Researcher: This site on a TIR domain-containing protein from Cyanobacteriota mixes acidic and basic side chains with hydrophobic ones and exposed backbone. How does a 69-residue minibinder cover such a surface when polar groups that lose their water need new partners?

The target sequence is: MKFDVFLCHNTEDKPLVKEIGEHLIDKRIIPWLDVWELRPGTSWQDTLEKQLKNIKSAAIFVGQSGIGPWQKVEIKGFILQFMERKLPVIPVILRNCAETPKIPPLLKDNIWVDFRDKDSDPMERLIWGIKGIRPPQLAPYLLH

The starting binder is: QEFDFEFYKAAMARLAGDVDDPEFLEEIRRAYEEAAESSESSPEGVARFLPMLRKIIEYLREKEAERQQ

This is the structural model for those sequences.
């Protein structure tokens, strides 16, 4: 398995997602920052299955538009495969999202990480979602 | 184009600053130079770069775990 988290995002949000990716690397988490490539002549579904073997979790970012990347067939299929395999799918609101983000039915029951909420320690909540292990320093009195 | 090669190169260089094994540092340096020579758009450069980044991170995870014992 080559990547700890797929950083799924719209192209316009890449600079902010790249900043998050840098912090993830400093925490020893290897992100896949860019979308995977579809080689001409390959099956979309076969490419997806190969990438699922290499990725442990997914972070799905909503930024400037308030609309996430899940409208694309490739991304929806990816999310469904992750959920079927019970791998983490973490919806994330970027600080440049001015509107109320639309929650897709597919992710309705998932706990979101909100980078607009400075008091929540959103970076540590994201790491918690990726690793599944609550950080020792994410204590209520430190968030207060 | 699609793969942000500079992002991963910068990450490798930054993490190598925490490595204290001279033989491993030399291995990292060679992998970095090979990636720079092979052009950022090359599949071979990408393939070399990501495994080395993982190896550095696993090394650092092991050293951090040893310090906590």
């Amino acid at each position: 398995m080559k990547f700890d988290v797929f950083l799924c995002h719209n192209t316009e949000d890449k600079p902010l997602v790249k900043e998050i990716g840098e912090h993830l690397i400093d925490k020893r988490i290897i992100p896949w920052l860019d979308v995977w490539e579809l080689r001409p002549g390959t099956s979309w579904q076969d490419t997806l299955e190969k990438q699922l073997k290499n990725i442990k979790s997914a972070a799905i970012f909503v930024g400037q538009s308030g609309i996430g990347p899940w409208q694309k067939v490739e991304i929806k299929g990816f999310i469904l495969q992750f959920m079927e395999r019970k791998l983490p799918v973490i919806p994330v609101i970027l600080r440049n999202c001015a509107e109320t983000p639309k929650i897709p039915p597919l992710l309705k029951d998932n706990i979101w990480v909100d980078f607009r909420d400075k008091d929540s320690d959103p970076m540590e909540r994201l790491i918690w979602g990726i690793k599944g292990i609550r950080p020792p320093q994410l204590a209520p009195y430190l968030l207060h | 184009q699609e793969f942000d090669f500079e992002f991963y190169k910068a990450a490798m260089a930054r993490l190598a600053g925490d490595v204290d094994d001279p033989e491993f540092l030399e291995e990292i340096r060679r992998a970095y130079e090979e990636a720079a020579e092979s052009s950022e758009s090359s599949p071979e450069g990408v393939a070399r770069f990501l495994p080395m980044l993982r190896k550095i991170i696993e090394y650092l995870r092991e050293k951090e775990a040893e310090r906590q014992q």

Modeller: Every structure and binding outcome here is a prediction from a modelled interface, not a measurement. At the start, binder helix 1 lies against the target helix bearing K18 to D26 and the strand region around P31. Binder helix 3 meets target R28, I30 and the target's N-terminus.

Researcher: With the starting binder as the current lead, what does A11E+R61M+E64R do?

Modeller: It is predicted to diminish binding sharply, leaving no reliable placement. In the lead, binder A11 touches target I25, binder R61 hydrogen-bonds to the backbone of target R28, and binder E64 pairs with that arginine's charge. A carboxylate beside isoleucine, a lost hydrogen bond and an arginine facing another arginine could each contribute.

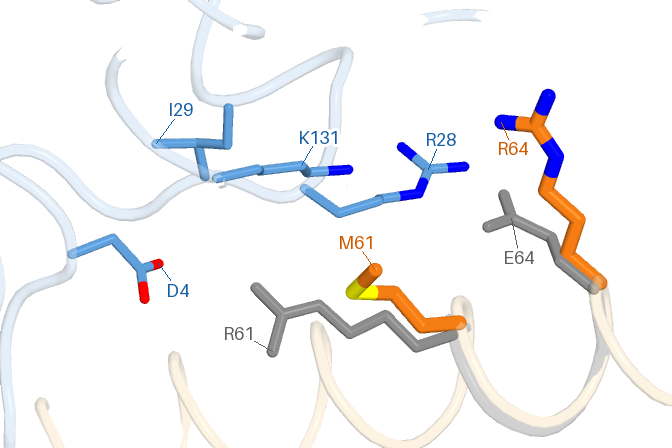
Binder edits R61M+E64R are overlaid near target D4, R28 and I29, with old side chains gray, new ones orange and target residues blue. In every panel, a dashed line is a polar contact in that particular model; the text goes by what most predictions agree on, which may be fewer bonds.

Researcher: What about L50E+R54S, in helix 3?

Modeller: Predicted binding is about the same, so the lead stays. Binder E50 keeps leucine's contact with target F3 and adds target K2. Binder S54 loses arginine's hydrogen bonds to the backbone of target M1 and K2 and only grazes target I30, while binder F7 loses target I25. Either those contacts matter little or the new one compensates.

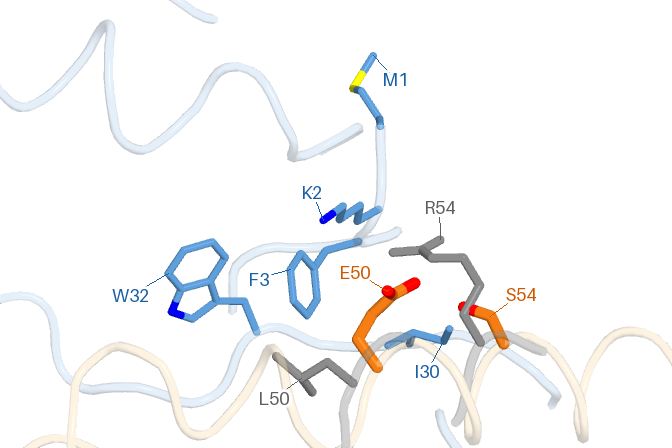
Binder edits L50E+R54S are shown with target M1, K2, F3 and I30.

Researcher: And E2S+L50H?

Modeller: The predicted effect is neutral, and neither edit is kept. Binder position 2 only skims the target with either residue. Binder H50 retains target F3, reaches target M1 and K2, and hydrogen-bonds to the latter's backbone. Binder R14 gains target E22 as binder F7 loses target I25. Extra contacts need not make a better design.

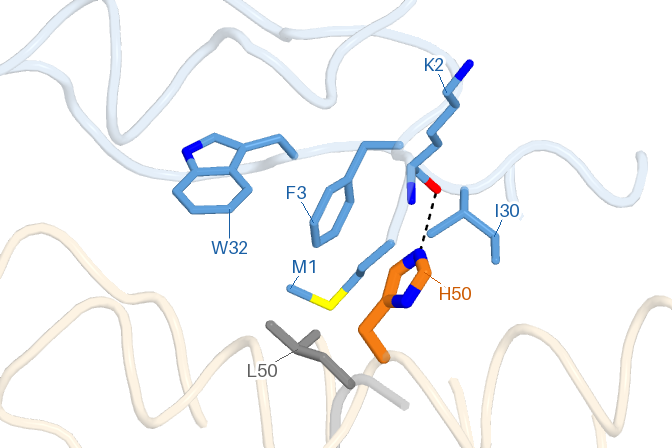
Binder edit L50H is shown with target M1, K2 and F3.

Researcher: How does F7R+R54S fare?

Modeller: The modelled interface deteriorates severely, and no dependable pose emerges. In the lead, binder F7 nestles among target K18, G21, E22, I25, P31 and L33, where a charged group may be costly to bury. R54S is tolerated alongside L50E, so suspicion falls on F7R, though it is not tested alone.

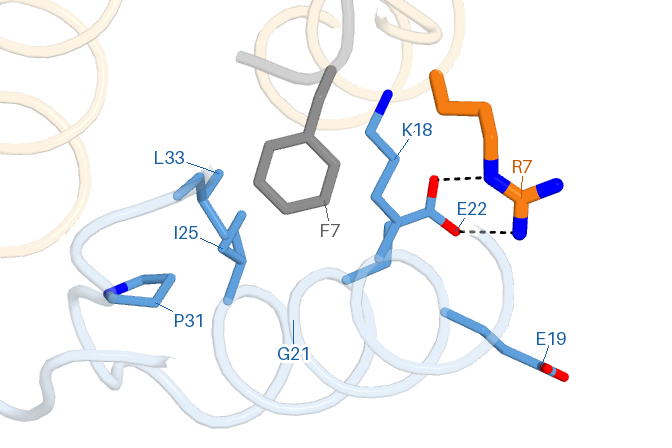
Binder edit F7R is shown among target K18, G21, E22, I25, P31 and L33.

Researcher: What happens with F7M+R61I?

Modeller: Predicted binding is weaker, and the placement is uncertain. Methionine is hydrophobic but lacks the broad, rigid ring of binder F7. Isoleucine cannot replace the side-chain hydrogen bond from binder R61 to the backbone of target R28. Either loss could be responsible.

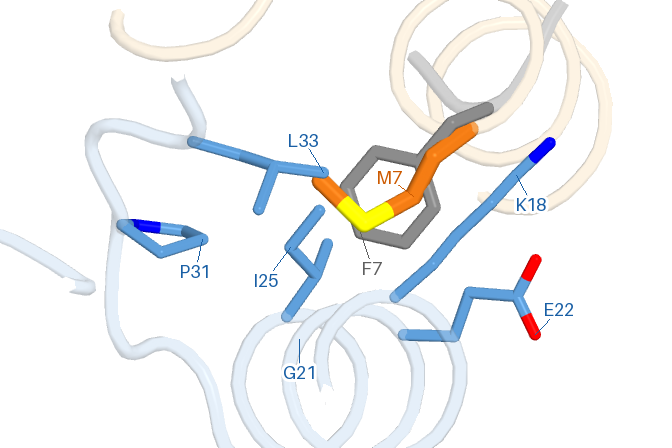
Binder edit F7M is shown among target K18, G21, E22, I25, P31 and L33.

Researcher: What does D4E+D18E+R54Q do?

Modeller: It is predicted to boost binding and becomes the current lead. Binder position 4 switches its salt bridge from target K18 to K14, touches target L33 and the like-charged D34, and hydrogen-bonds to the backbone of target V35. Binder E18 forms a salt bridge with target R28, which aspartate hardly reaches. Binder Q54 gives up arginine's backbone bonds but rests on target M1 and I30, and binder F3 gains target K14. Glutamate's extra methylene plausibly helps by extending its reach, but the edits are not separated.

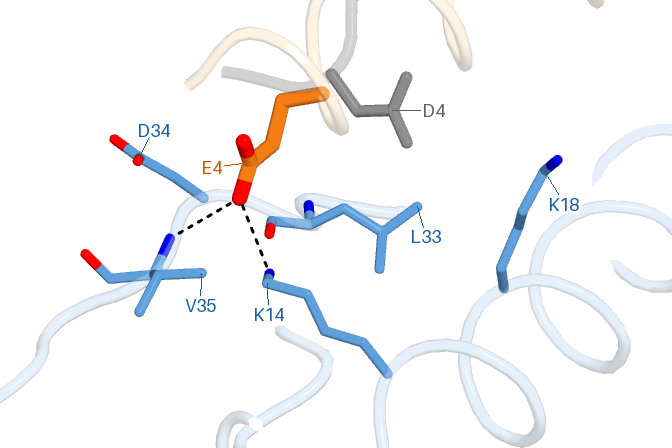
Binder edit D4E is shown with target K14, K18, L33, D34 and V35.

Researcher: What about A11G+G17K, in helix 1?

Modeller: The modelled interface improves, and both edits carry forward. Binder G11 has less contact with target I25 than alanine does, and binder position 17 has no lasting target contact before or after. The contacts do not explain this gain.

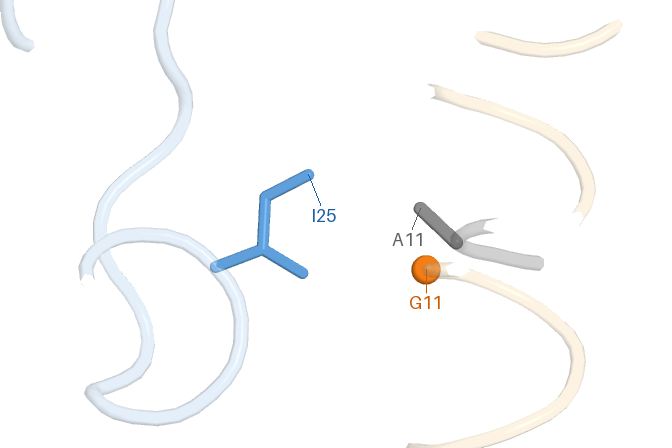
Binder edit A11G is shown beside target I25.

Researcher: And F7R+L15F+L50Y+E64K?

Modeller: This variant is predicted to destabilize the complex greatly, with no trustworthy pose. Besides losing the ring of binder F7, it adds bulk where binder L15 meets target I25 and binder L50 meets target M1 and F3. It also turns an acidic partner of target R28 positive. Poor packing and repulsion are both plausible.

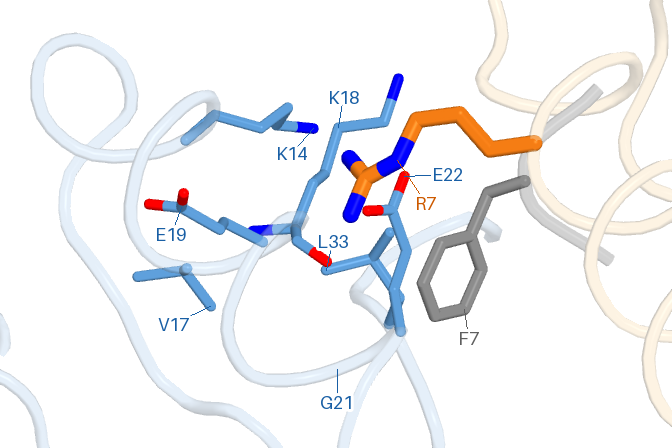
Binder edit F7R is overlaid near target K18, G21, E22 and L33.

Researcher: How does E4K+P51Y+Q54Y+I57Y compare?

Modeller: Predicted binding is far weaker, and the new contacts cannot be assigned. In the lead, binder E4 pairs with target K14, which lysine would probably repel. Binder P51 skims target M1, while binder Q54 and I57 together cover target M1, R28 and I30. The tyrosines may crowd that patch.

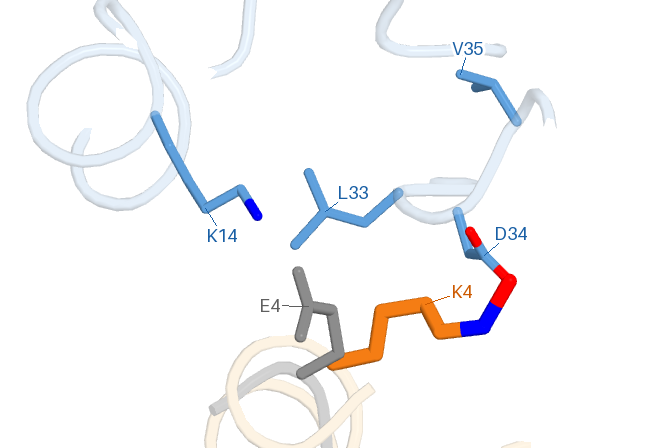
Binder edit E4K is shown with target K14, L33, D34 and V35.

Researcher: What comes of K9L+Q54E+I57T+E64D?

Modeller: The predicted effect is positive, making this the current lead. The edited positions keep their partners: binder E54 touches target M1 and I30, binder T57 touches target R28 and I30, and binder D64 pairs with target R28. Binder position 9 stays off the interface, while binder L15 gains target D26. A more acidic helix 3 may suit the region around target R28, but no single edit can take the credit.

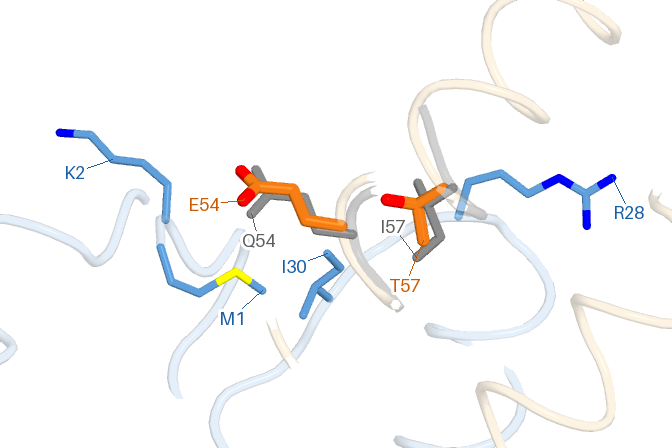
Binder edits Q54E+I57T are shown with target M1, K2, R28 and I30.

Researcher: What about E54D+D64S?

Modeller: The modelled interface deteriorates sharply, without a settled pose. Serine cannot maintain the salt bridge from binder D64 to target R28, and aspartate may fall short of target M1 and I30. Since the small serine is tolerated at binder position 54 in an earlier variant, length alone is a doubtful explanation.

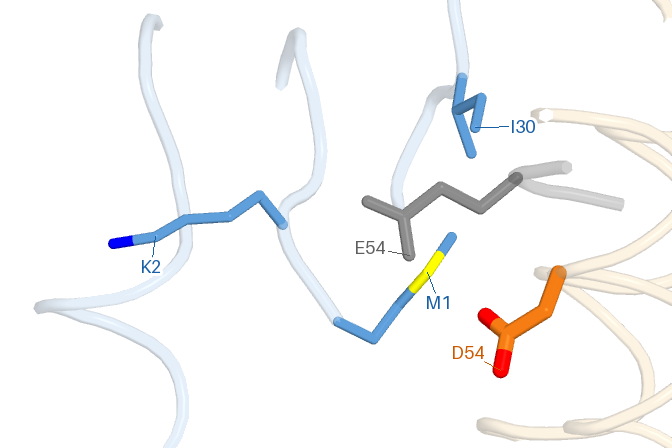
Binder edit E54D is overlaid near target M1, K2 and I30.

Researcher: And S38A+I56V, in a loop and helix 3?

Modeller: Predicted binding is essentially unchanged, so the lead stands. Neither binder position has a persistent target contact before or after, and the fold seems to accommodate these small trims.

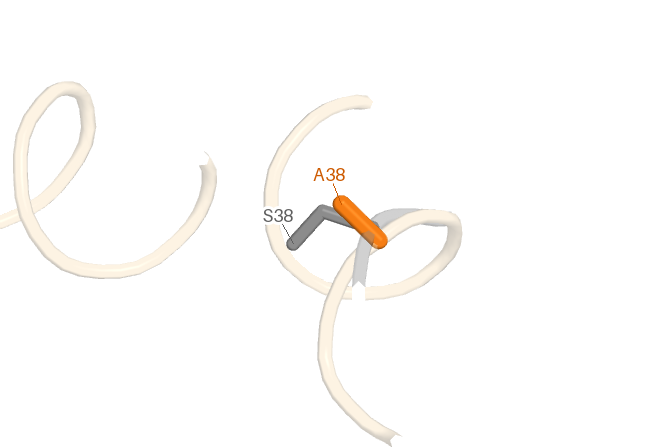
Binder edit S38A is shown with no target residue close enough to draw.

Researcher: What does A31V+S41T+E66R do?

Modeller: The predicted effect is strongly negative, and the binder has no reliable placement. In the lead, these positions in helix 2, a loop and helix 3 make no steady target contact, so the contacts offer no explanation. A change in the binder's own packing or charge is possible.

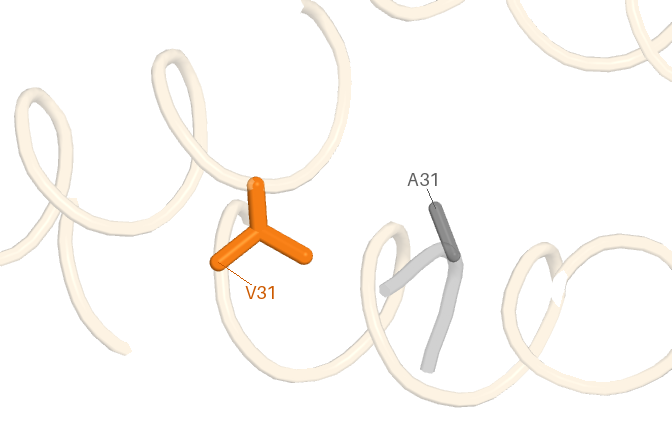
Binder edit A31V is overlaid with no target residue close enough to draw.

Researcher: How about F3P+E4R+F5Y+S42A?

Modeller: It is predicted to diminish binding greatly, and the pose shifts. Binder position 3 loses target K14 and K18, position 4 loses its salt bridge to target K14, and binder L15 leaves target D26. Binder positions 5 and 42 remain out of contact. Proline may alter the start of helix 1, and arginine may be repelled by the target's lysines.

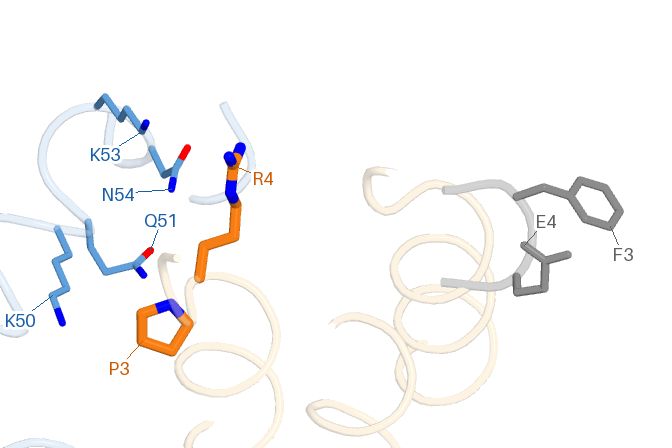
Binder edits F3P+E4R are overlaid near target K50, Q51, K53 and N54.

Researcher: What happens with E4S+F5S+L15M+L53Y?

Modeller: Predicted binding is much weaker, with no clear docking position. The variant removes the charge that binder E4 offers target K14. It also replaces binder L15, against target I25 and D26, and binder L53, against target I30. Binder F5 lacks a steady target contact but might support the fold, so several causes are possible.

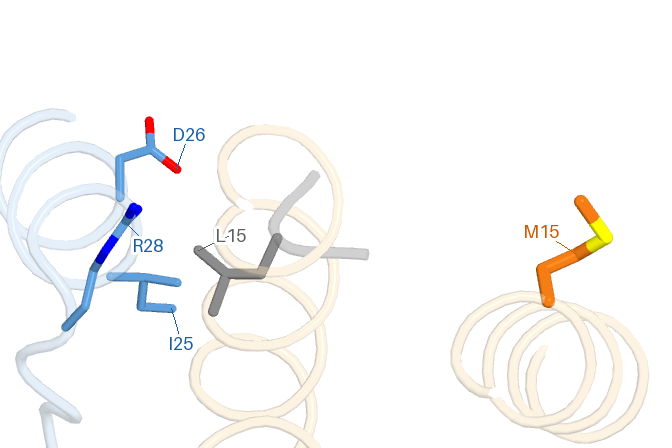
Binder edit L15M is overlaid near target I25, D26 and R28.

Researcher: And F3Y+A10S+E37R?

Modeller: These edits are predicted to destabilize the complex severely, leaving its geometry uncertain. Binder F3 lies against target K14 and K18, where an added hydroxyl might fit poorly. Binder A10 and E37 have no regular target contacts, but their replacements could affect helix stability or charge. The contacts do not settle the cause.

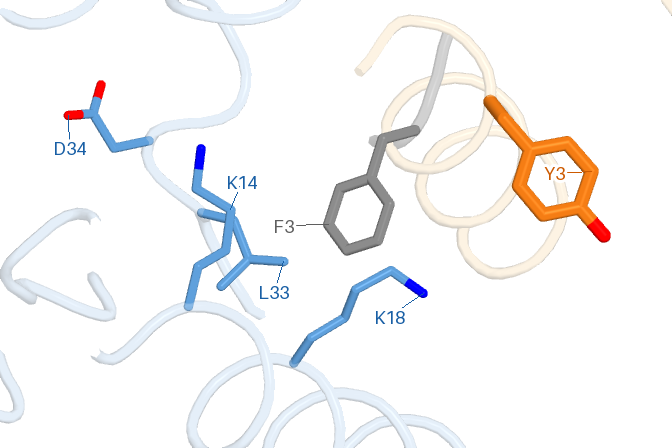
Binder edit F3Y is shown with target K14, K18, L33 and D34.

Researcher: How does F7M+L15E+S41E+R61I fare?

Modeller: The modelled interface deteriorates greatly, and no credible pose remains. F7M+R61I is already unfavorable in the starting binder, and in this lead binder R61 also forms a salt bridge with target D4. L15E would put an acid beside target I25 and the acidic D26, plausibly adding to the cost. Binder S41 lies in a loop without steady target contact.

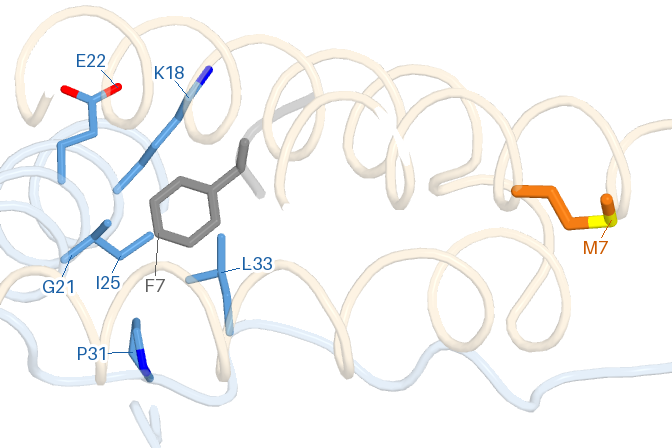
Binder edit F7M is overlaid among target K18, G21, E22, I25, P31 and L33.

Researcher: Which design is best overall?

Modeller: It is the current lead, carrying D4E+K9L+A11G+G17K+D18E+R54E+I57T+E64D relative to the start. Its predicted binding is far stronger than the starting binder's, and its interface is modelled with confidence.

Its sequence is: QEFEFEFYLAGMARLAKEVDDPEFLEEIRRAYEEAAESSESSPEGVARFLPMLEKITEYLREKDAERQQ

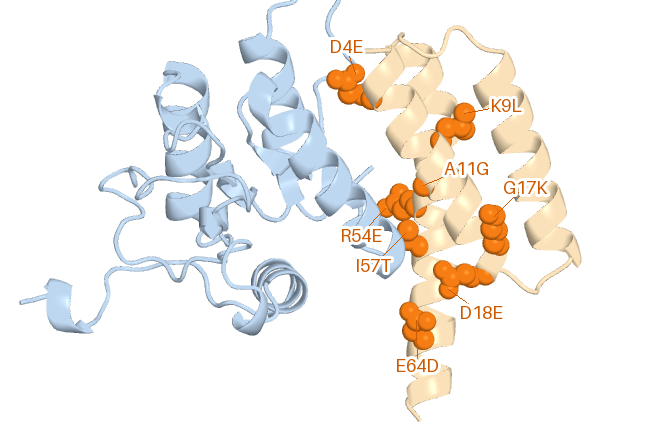
The whole final complex is shown with the target pale blue, the binder pale orange and side chains that differ from the start as orange spheres.

Researcher: What does this target want from a binder?

Modeller: The predictions favor a hydrophobic center flanked by matched charges, although grouped edits make each preference an inference. On binder helix 1, that means phenylalanine at 7 between the target's helix and strand, leucine at 15 against target I25, and phenylalanine at 3 along target K14 and K18. Binder Y8 supplies hydrogen bonds to the backbone of target P31 and L33. Glutamates at binder positions 4 and 18 reach target K14 and R28, and binder R14 pairs with target D26.

On helix 3, they favor surrounding target R28 with binder T57, L60, R61 and an acid at 64, while binder L50, L53 and E54 cover target M1, F3 and I30. Binder positions 50 and 54 accept several kinds of side chain.

Variants are predicted to fare poorly when they replace binder F3, F7, L15 or R61, remove or reverse the negative charge at 4 or 64, or put tyrosines on the contact face of helix 3. Positions away from the interface also need care, since edits there can greatly weaken predicted binding.